Scientist: My target is 5'-nucleotidase from Micrococcales, possibly just one domain of it, and the starting binder is a nanobody. Here are both chains, each numbered straight through from its first residue.

Target sequence: MRVLITNDDGIDSPGLVTLAHVAADAGHDVIVAAPNRQYSGYSAALSGEAENGVVKTSPGRPDGLREGIESIAVHASPALIAYAAGLGAFGQRPDLLLSGINLGPNVGPAVIHSGTVGAALSASAQGIPALASSIAAEHPKHWDTAYLVLTRAFEWFTSQTQDTRVLNVNIPDVPPAELRGLRAARLATFDVDTDVVNQQIDKLLFRPFASHDVHFEDDTDAGYLARGWATMSLLRSHSHDDGAVVLPGFDTESEEVRR

Starting binder: QVQLQESGGGLVQAGGSLRLSCAASGSTSRIYVMGWYRQAPGKQRELLASITYFGTTYYADSVKDRFTISRDNAKNTVYLQINSLKPEDTAVYYCNSKELGEDFGIIDYWGQGTQVTVSS

A model of the two together, with the target as the first chain:
Amino acid sequence: MRVLITNDDGIDSPGLVTLAHVAADAGHDVIVAAPNRQYSGYSAALSGEAENGVVKTSPGRPDGLREGIESIAVHASPALIAYAAGLGAFGQRPDLLLSGINLGPNVGPAVIHSGTVGAALSASAQGIPALASSIAAEHPKHWDTAYLVLTRAFEWFTSQTQDTRVLNVNIPDVPPAELRGLRAARLATFDVDTDVVNQQIDKLLFRPFASHDVHFEDDTDAGYLARGWATMSLLRSHSHDDGAVVLPGFDTESEEVRR
Amino acid sequence: QVQLQESGGGLVQAGGSLRLSCAASGSTSRIYVMGWYRQAPGKQRELLASITYFGTTYYADSVKDRFTISRDNAKNTVYLQINSLKPEDTAVYYCNSKELGEDFGIIDYWGQGTQVTVSS
């Protein structure tokens, strides 16, 4: 399959290398197309620079990327890269998109603000199955653990019937000996009475899920991650609630038309 | 199943070097991360180094300037070059392979170990 690798940390991020190698080792045709700079916190924003009506690109390649894997820097947000890829901007339309590996977790409500998750959701909205991945450290030491987790998560993901949902994977930055395994998890919720909820908006935007002192529910992504498990969660692309919006008086038009 | 066989241990003087080898056999297509551990008498087994299929490496802080892990994918063999050996490096050295199983639990494969003894 044709697999596009992107992120929100930029083309020089070491997380791209591990993620690209996971896909290439699974036997796929891999291209790395990642932002020329960091786009942390951009969510699904479609932001970029155009040149002659096309998204601007430049040479770019993360250190340690296997020879033969195509790599380019893109002057765009990760969500715009995903969108443009679906239109063929980087050659053949991808069959899969992998976003990450993000430096820092993307758990619970933080997923809505994540450029890593935003790229995957943008791809999924175009019918491209997508996986978002994160390792829970600003300066990760354990790319070996990330490789182990993502190899298995990616294998599972590609064995499933593909739909519009995104697989979101979070990895603890621990040695393989300390990894407890991989768990399916719900997204964490915040206790409305916690100090995190009561903090200034600037603090929440600055470090939304960095602390391990916060109590998390045991069966959530944040809860499992704090206890040394890697997690995976299916995220829905945007959709309506199947519950009906009932407005007074609208049904009478249907009866008049039918007769 | 994966089977691991270590070799290259032995007696060496302080300041010396050894090259440990770990040959893997069986279902090698499922070996994703390989590593070297050691266990001194009365101590817990500790991770020293690991390597992915591509050659991405990790080293414990205690050994990162003296030990080098490498692999030869054609031979399904992982090596640990251990230099500037000290008496406190005396231990049984184990090769390990890790994968996540069908239940997403950790599956470890271990070799029988090779003894390294460093004399003063």
């Amino acid at each position: 399959m044709r697999v596009l690798i992107t992120n929100d940390d930029g083309i020089d991020s070491p997380g791209l290398v591990t993620l690209a190698h996971v896909a290439a080792d699974a036997g796929h045709d891999v291209i790395v197309a990642a932002p020329n700079r960091q786009y942390s916190g951009y969510s699904a924003a479609l932001s970029g620079e155009a040149e002659n009506g096309v998204v601007k690109t430049s040479p770019g390649r993360p250190d340690g990327l296997r020879e033969g894997i195509e790599s380019i820097a893109v002057h765009a947000s990760p969500a715009l890269i995903a969108y443009a890829a679906g239109l063929g901007a980087f050659g053949q339309r991808p069959d899969l998109l992998l976003s990450g590996i993000n430096l820092g977790p993307n758990v619970g409500p933080a997923v809505i603000h994540s450029g890593t998750v935003g790229a995957a959701l943008s791809a999924s909205a175009q019918g491209i199955p997508a996986l978002a991945s994160s390792i829970a450290a600003e300066h990760p030491k354990h790319w070996d653990t990330a490789y182990l987790v993502l190899t298995r998560a990616f294998e599972w993901f590609t064995s499933q019937t593909q739909d519009t949902r995104v697989l979101n994977v979070n990895i603890p930055d621990v040695p393989p000996a300390e990894l407890r395994g991989l768990r399916a998890a719900r997204l964490a919720t915040f206790d409305v009475d916690t100090d995190v909820v009561n903090q200034q908006i600037d603090k929440l935007l600055f470090r939304p899920f960095a602390s391990h002192d916060v109590h998390f529910e045991d069966d959530t992504d944040a809860g499992y991650l704090a206890r040394g498990w890697a997690t995976m969660s299916l995220l829905r692309s945007h959709s309506h609630d199947d519950g009906a919006v009932v407005l007074p008086g609208f049904d009478t038009e249907s009866e008049e038309v039918r007769r | 199943q994966v089977q691991l066989q270590e070799s290259g241990g032995g007696l060496v003087q302080a300041g010396g070097s050894l090259r440990l080898s770990c040959a893997a056999s069986g279902s090698t297509s499922r070996i994703y991360v390989m590593g070297w551990y050691r266990q001194a008498p009365g101590k817990q087994r500790e991770l020293l180094a690991s390597i992915t299929y591509f050659g991405t490496t990790y080293y414990a802080d205690s050994v990162k300037d003296r030990f080098t892990i490498s692999r030869d994918n054609a031979k399904n063999t992982v090596y640990l070059q251990i230099n500037s050996l000290k008496p406190e490096d005396t231990a049984v050295y184990y090769c390990n392979s890790k994968e996540l199983g069908e239940d997403f639990g950790i599956i470890d494969y271990w070799g029988q170990g090779t003894q390294v003894t460093v004399s003063s």

How does the starting design sit?

Colleague: Nothing here has been tested in a lab: the structures are modelled, and each effect is called from a structure prediction model's own score for the interface. In the starting pose, all three binding loops (CDRs) touch the target. In CDR1, Tyr32 and Val33 lie on a target helix, around Asp144, Tyr147, Leu148 and Thr151. In CDR2, Ser50 hydrogen-bonds to the target's Asp144, while Phe54 reaches His21, Asp25 and Arg66. In CDR3, Phe104 packs against the target's Arg152, Trp156, Leu182 and Met232, and its backbone hydrogen-bonds with the backbone of Leu182. Leu100 and Ile106 cover the neighboring surface near Gly181.

Scientist: Start with CDR1. Does V33L make this a better binder?

Colleague: Yes, a better one by prediction, so V33L is carried forward. Val33 packs on the target's Asp144 and Leu148; in a shifted pose, Leu33 packs on Pro176 and Ala177 instead. Ser50 loses its hydrogen bond to Asp144 along the way. The larger greasy side chain probably suits that proline and alanine surface well enough to make up for it.

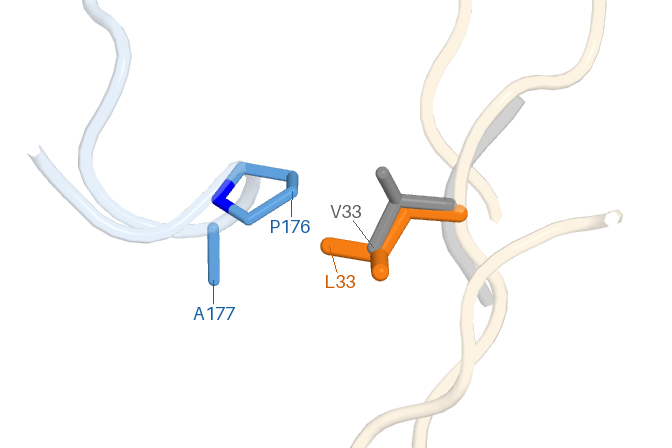
Close-up of V33L, the old binder laid onto the new pose, with the old side chain gray, the new one orange, and the target's Pro176 and Ala177 blue. These views use one predicted model apiece and draw its polar contacts as dashes; the text goes by what most predictions agree on, which may be fewer bonds.

Scientist: Now CDR3. Would ordering F104K give me a better binder than the current lead?

Colleague: No, a far worse one is predicted, and the lead stays as it is. Phe104 packs on the target's Arg152, Trp156, Leu182 and Met232. With Lys104, the model no longer settles on a pose it trusts. A likely reason is that lysine brings a positive charge to a largely greasy patch, next to an arginine of the same charge.

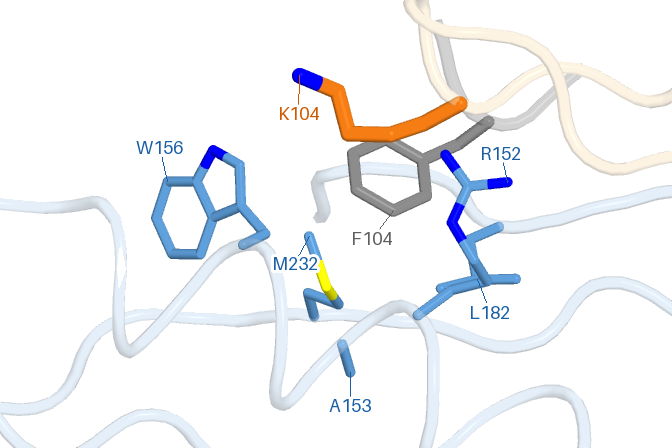
Close-up of F104K, the variant laid onto the earlier design's pose, with the target's Arg152, Ala153, Trp156, Leu182 and Met232.

Scientist: In CDR2, does binding rise after F54V?

Colleague: No, it is predicted to stay about flat, so the edit isn't kept. In the current lead Phe54 packs on the target's Tyr147, and Val54 makes no lasting contact with the target. Losing that contact costs little in the model, which suggests the phenylalanine contributes little here.

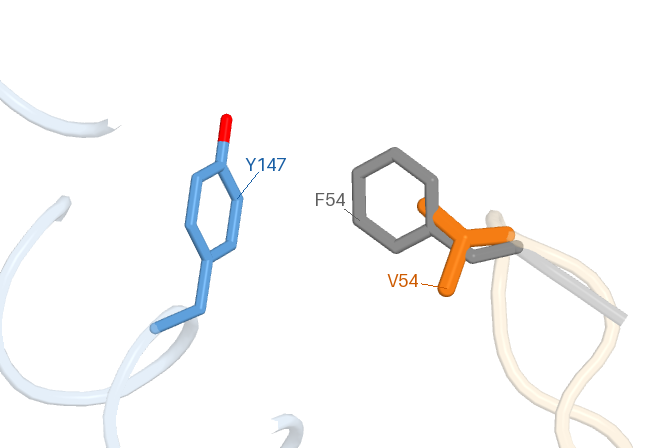
Close-up of F54V, with the target's Tyr147.

Scientist: Suppose the current lead acquires R30D + S50F, one edit in CDR1 and one in CDR2. Which way does binding move?

Colleague: Sharply downward, by prediction, and neither edit is kept. Arg30 forms a salt bridge with the target's Glu155, although the like-charged Arg152 is also close. Ser50 only grazes Ala177. With both edits, the model can't place the binder with confidence. Putting a negative charge near Glu155 may well hurt, but this candidate can't separate that from the effect of the bulky Phe50.

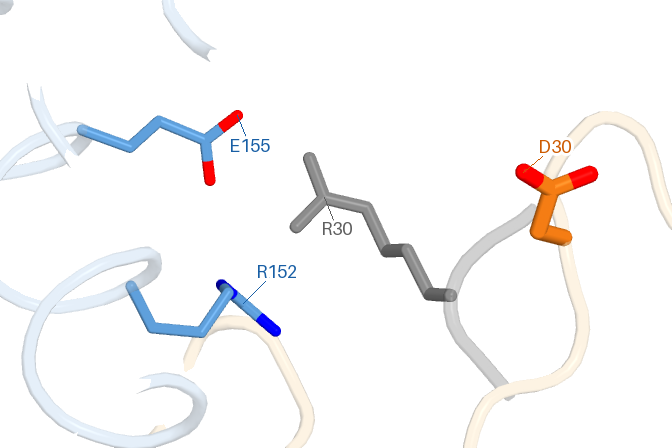
Close-up of R30D, the variant laid onto the earlier design's pose, with the target's Arg152 and Glu155.

Scientist: Back to position 54. What's the effect of F54I on binding?

Colleague: Neutral, as predicted, and the lead is unchanged. Phe54 again gives up its packing on the target's Tyr147, and Ile54 finds no steady partner. Isoleucine is bulkier than valine, yet the result is the same, so the extra size seems to gain nothing.

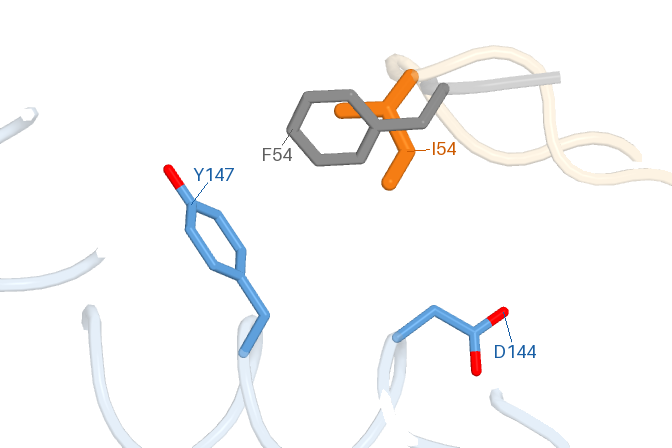
Close-up of F54I, with the target's Asp144 and Tyr147.

Scientist: Near the end of CDR3, with I106V, is binding tightened or loosened?

Colleague: Tightened, the model predicts, and I106V joins the lead. Ile106 packs on the target's Arg180 and Gly181, while the smaller Val106 keeps only Arg180. Elsewhere, Lys98 picks up Ala177 and Phe104 lets go of Met232. These contacts don't really explain the gain; perhaps the slimmer side chain simply fits more easily.

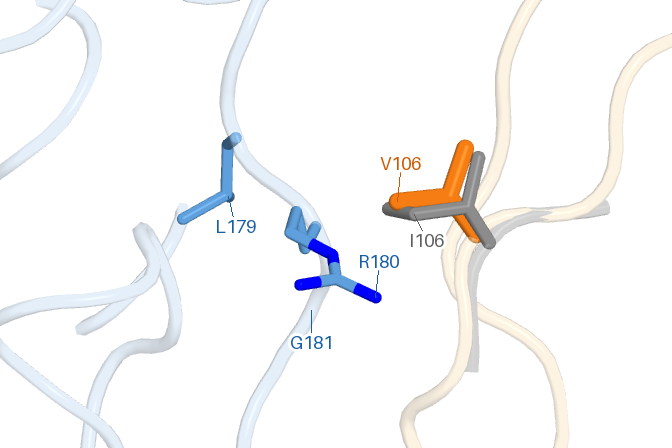
Close-up of I106V, with the target's Leu179, Arg180 and Gly181.

Scientist: Does F104L make the current lead a better binder?

Colleague: No, a far worse one by prediction, and it is dropped. Phe104 packs on the target's Arg152, Trp156 and Leu182, and pairs with Leu182 through its backbone. With Leu104, no reliable pose emerges. Leucine is greasy too, so grease alone doesn't seem to be enough; the flat aromatic ring probably matters.

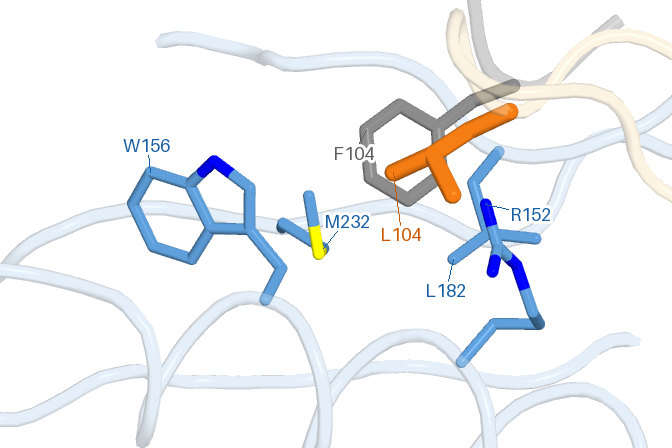
Close-up of F104L, with the target's Arg152, Trp156, Leu182 and Met232.

Scientist: Would ordering G101D, also in CDR3, give me a better binder than I have now?

Colleague: No, a far worse binder is predicted, and the lead stands. The contacts don't show why. Gly101 just brushes the target's Arg152, whereas Asp101 gains a backbone hydrogen bond to it, and Phe104 even regains Met232. An acid near an arginine looks favorable on paper, so the trouble probably lies outside the listed contacts.

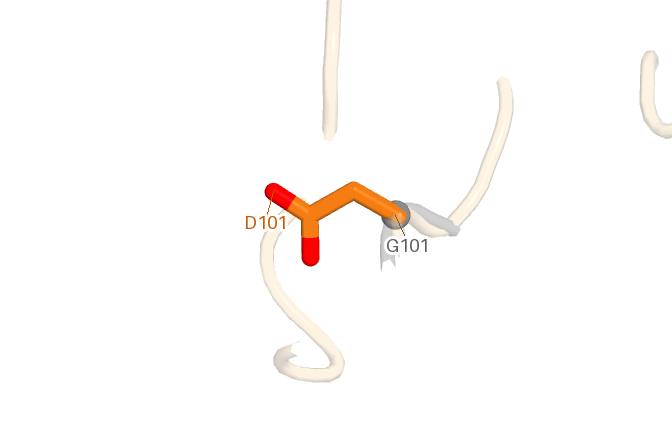
Close-up of G101D, where no target residue is close enough to be drawn.

Scientist: Two neighbors in CDR3 next. Does binding rise after K98A + E99S?

Colleague: Yes, by a large margin in the prediction, and both edits are carried forward. Lys98 packs on the target's Ala177 and Glu99 has no steady contact. In a shifted pose, Ala98 packs on Leu148 and Ser99 lies lightly against it. Tyr32 now also reaches Thr151 and Arg152, and Leu33 regains Asp144. Swapping two charged side chains for small uncharged ones may let the loop settle against greasy Leu148, but the two edits can't be credited separately.

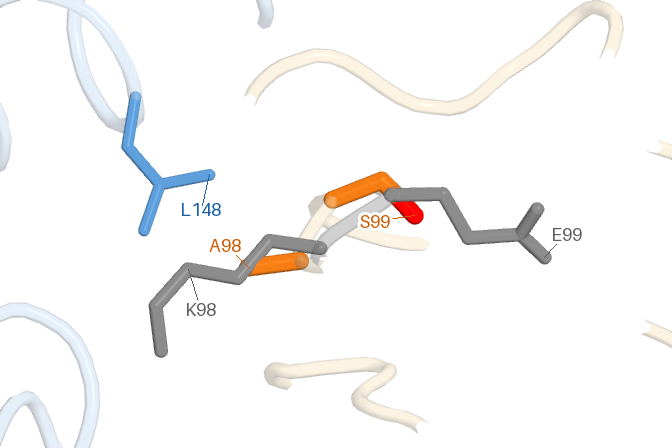
Close-up of K98A + E99S, the old binder laid onto the new pose, with the target's Leu148.

Scientist: If the current lead acquires L33Y + F104K, which direction does binding move?

Colleague: Steeply downward, by prediction, so neither edit is kept. Leu33 packs on the target's Asp144 and Pro176, and Phe104 on Arg152, Trp156, Leu182 and Met232. With both replaced, the model loses any dependable pose. F104K does the same damage alone in an earlier lead, so it could account for this result, and L33Y can't be judged from it.

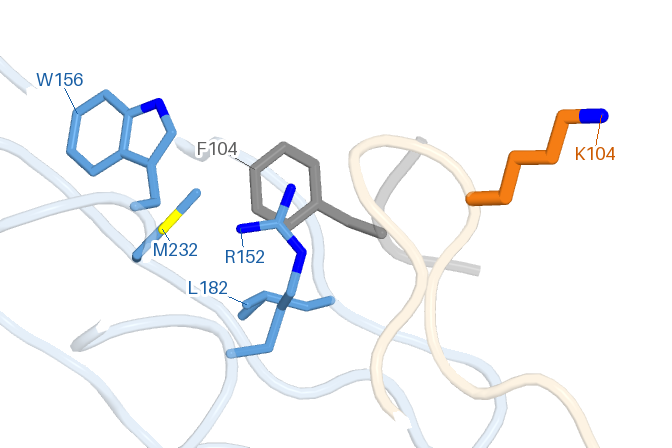
Close-up of F104K, the variant laid onto the earlier design's pose, with the target's Arg152, Trp156, Leu182 and Met232.

Scientist: What's the effect of Y32R + F104Y on binding?

Colleague: Neutral, or close to it, in the prediction, and the lead stays put. Tyr32 packs on the target's Leu148, Thr151 and Arg152, and Arg32 holds none of them steadily. Tyr104 keeps Arg152, Trp156, Leu182 and the backbone pairing, losing only Met232. Tyrosine retains the aromatic ring, which may be why position 104 still holds, though the pair could also hide opposing effects.

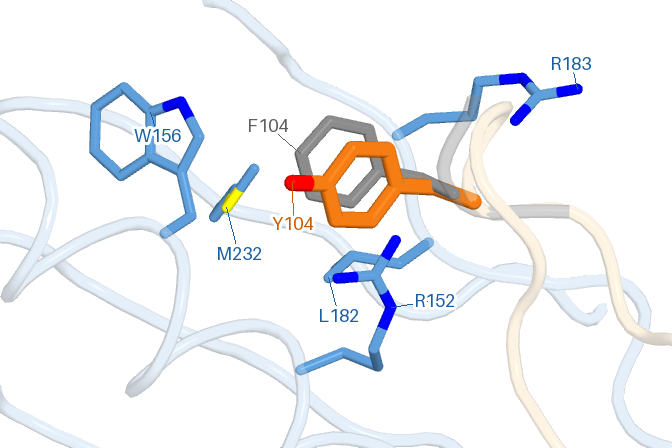
Close-up of F104Y, with the target's Arg152, Trp156, Leu182, Arg183 and Met232.

Scientist: With G101M, is binding tightened or loosened?

Colleague: Loosened, and badly, by prediction; the lead keeps its glycine. Gly101 makes a backbone hydrogen bond to the target's Arg152, and with Met101 there is no pose the model trusts. Aspartate fails here too, so the position may simply have no room for a side chain.

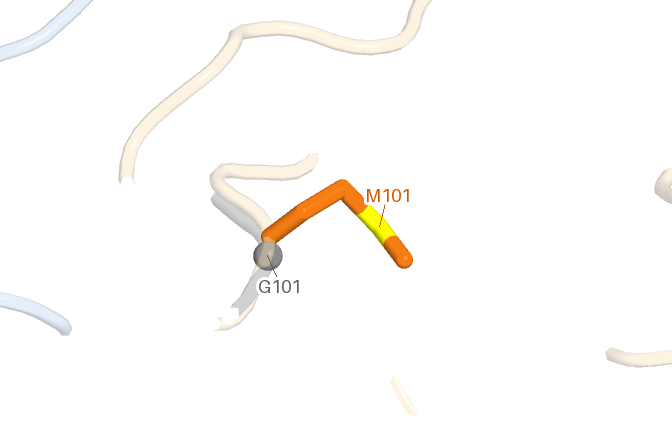
Close-up of G101M, where no target residue is close enough to be drawn.

Scientist: Does L33T make this a better binder?

Colleague: No, a far worse one is predicted, and Leu33 stays. It packs on the target's Asp144 and Pro176, while Thr33 merely skims Tyr147. Tyr58 also loses its hydrogen bond to Thr18, though Leu100 gains Val149. Threonine is smaller and more polar, so it probably can't replace leucine's greasy contact.

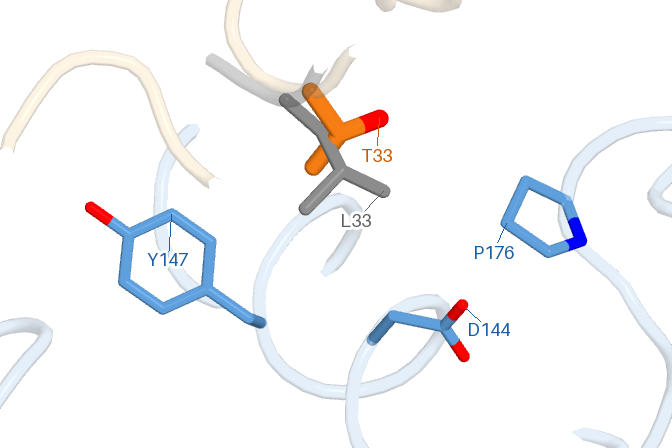
Close-up of L33T, with the target's Asp144, Tyr147 and Pro176.

Scientist: Would ordering R30H give me a better binder than the current lead?

Colleague: No, a far worse binder, according to the prediction, and it is not adopted. Arg30 has its salt bridge with the target's Glu155, and His30 has no steady contact at all. The pose moves, and Tyr32 loses Arg152, Leu33 loses Pro176, and Tyr37 loses its hydrogen bond to the backbone of Ala177. Histidine carries a full positive charge less reliably than arginine, which may be why the salt bridge goes.

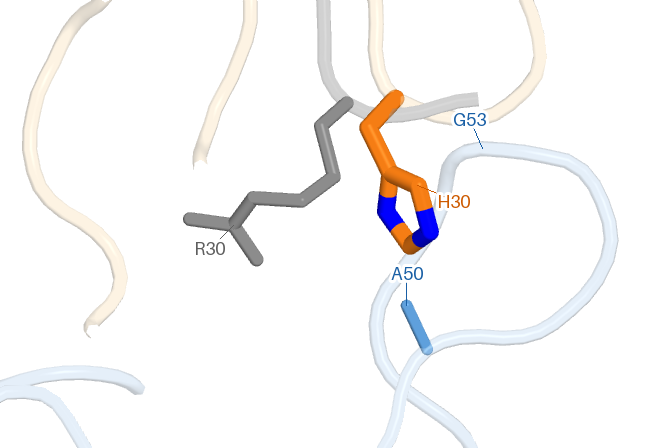
Close-up of R30H, the old binder laid onto the new pose, with the target's Ala50 and Gly53.

Scientist: In CDR3 again, does binding rise after E102D?

Colleague: No, it is predicted to stay roughly flat, and the lead is unchanged. Glu102 forms a salt bridge with the target's Arg152; Asp102 contacts the same arginine through a backbone hydrogen bond instead. That substitute link may be enough to even things out.

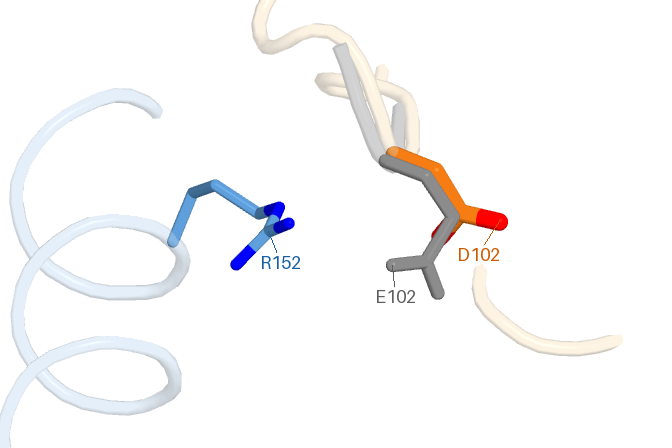
Close-up of E102D, with the target's Arg152.

Scientist: And if the current lead acquires E102Q, which direction does binding move?

Colleague: Probably nowhere; the prediction is about level, and the edit isn't kept. The salt bridge to the target's Arg152 again gives way to a backbone hydrogen bond. Glutamine has no charge, so a negative charge at 102 doesn't seem essential.

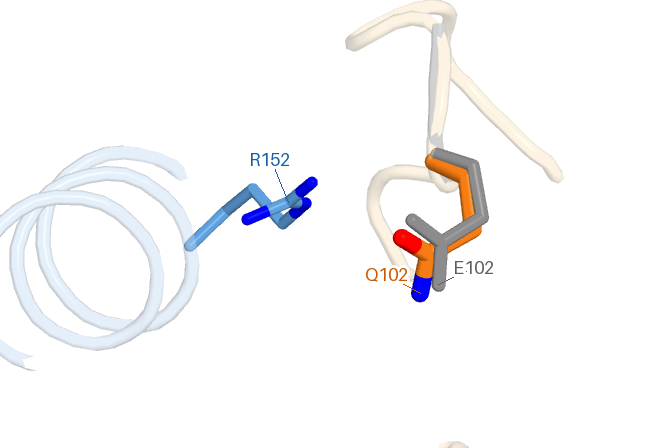
Close-up of E102Q, with the target's Arg152.

Scientist: Which design is best overall, then?

Colleague: The lead carrying V33L, I106V and K98A + E99S, predicted to be far better than the starting design.

Best design: QVQLQESGGGLVQAGGSLRLSCAASGSTSRIYLMGWYRQAPGKQRELLASITYFGTTYYADSVKDRFTISRDNAKNTVYLQINSLKPEDTAVYYCNSASLGEDFGVIDYWGQGTQVTVSS

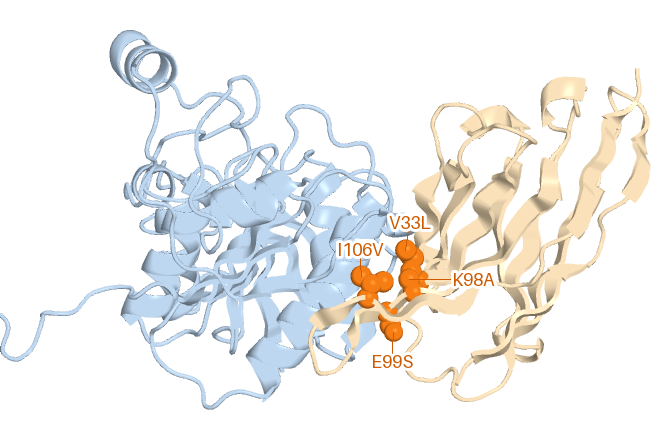
The whole final complex, target pale blue and binder pale orange, with the side chains that differ from the start as orange spheres.

Scientist: What does this target want from a binder?

Colleague: The predictions favor an aromatic side chain at 104, against the target's Arg152, Trp156 and Leu182. Phenylalanine is the safe choice, tyrosine is tolerated alongside Y32R, and lysine and leucine are best avoided. Position 33 wants leucine, facing Asp144 and Pro176; valine is weaker, threonine much worse, and tyrosine unresolved. Keep Arg30 for its salt bridge with Glu155, since histidine fails and aspartate fails in company with S50F. Keep glycine at 101.

At 98 and 99, a small, uncharged pair beside Leu148 is favored over lysine and glutamate, with the credit shared. Valine beats isoleucine at 106, for reasons the contacts leave unclear. Position 102 accepts glutamate, aspartate or glutamine, and position 54 accepted valine or isoleucine in earlier leads, so neither looks like the place to seek large gains. Whether any of these designs really binds is still unknown.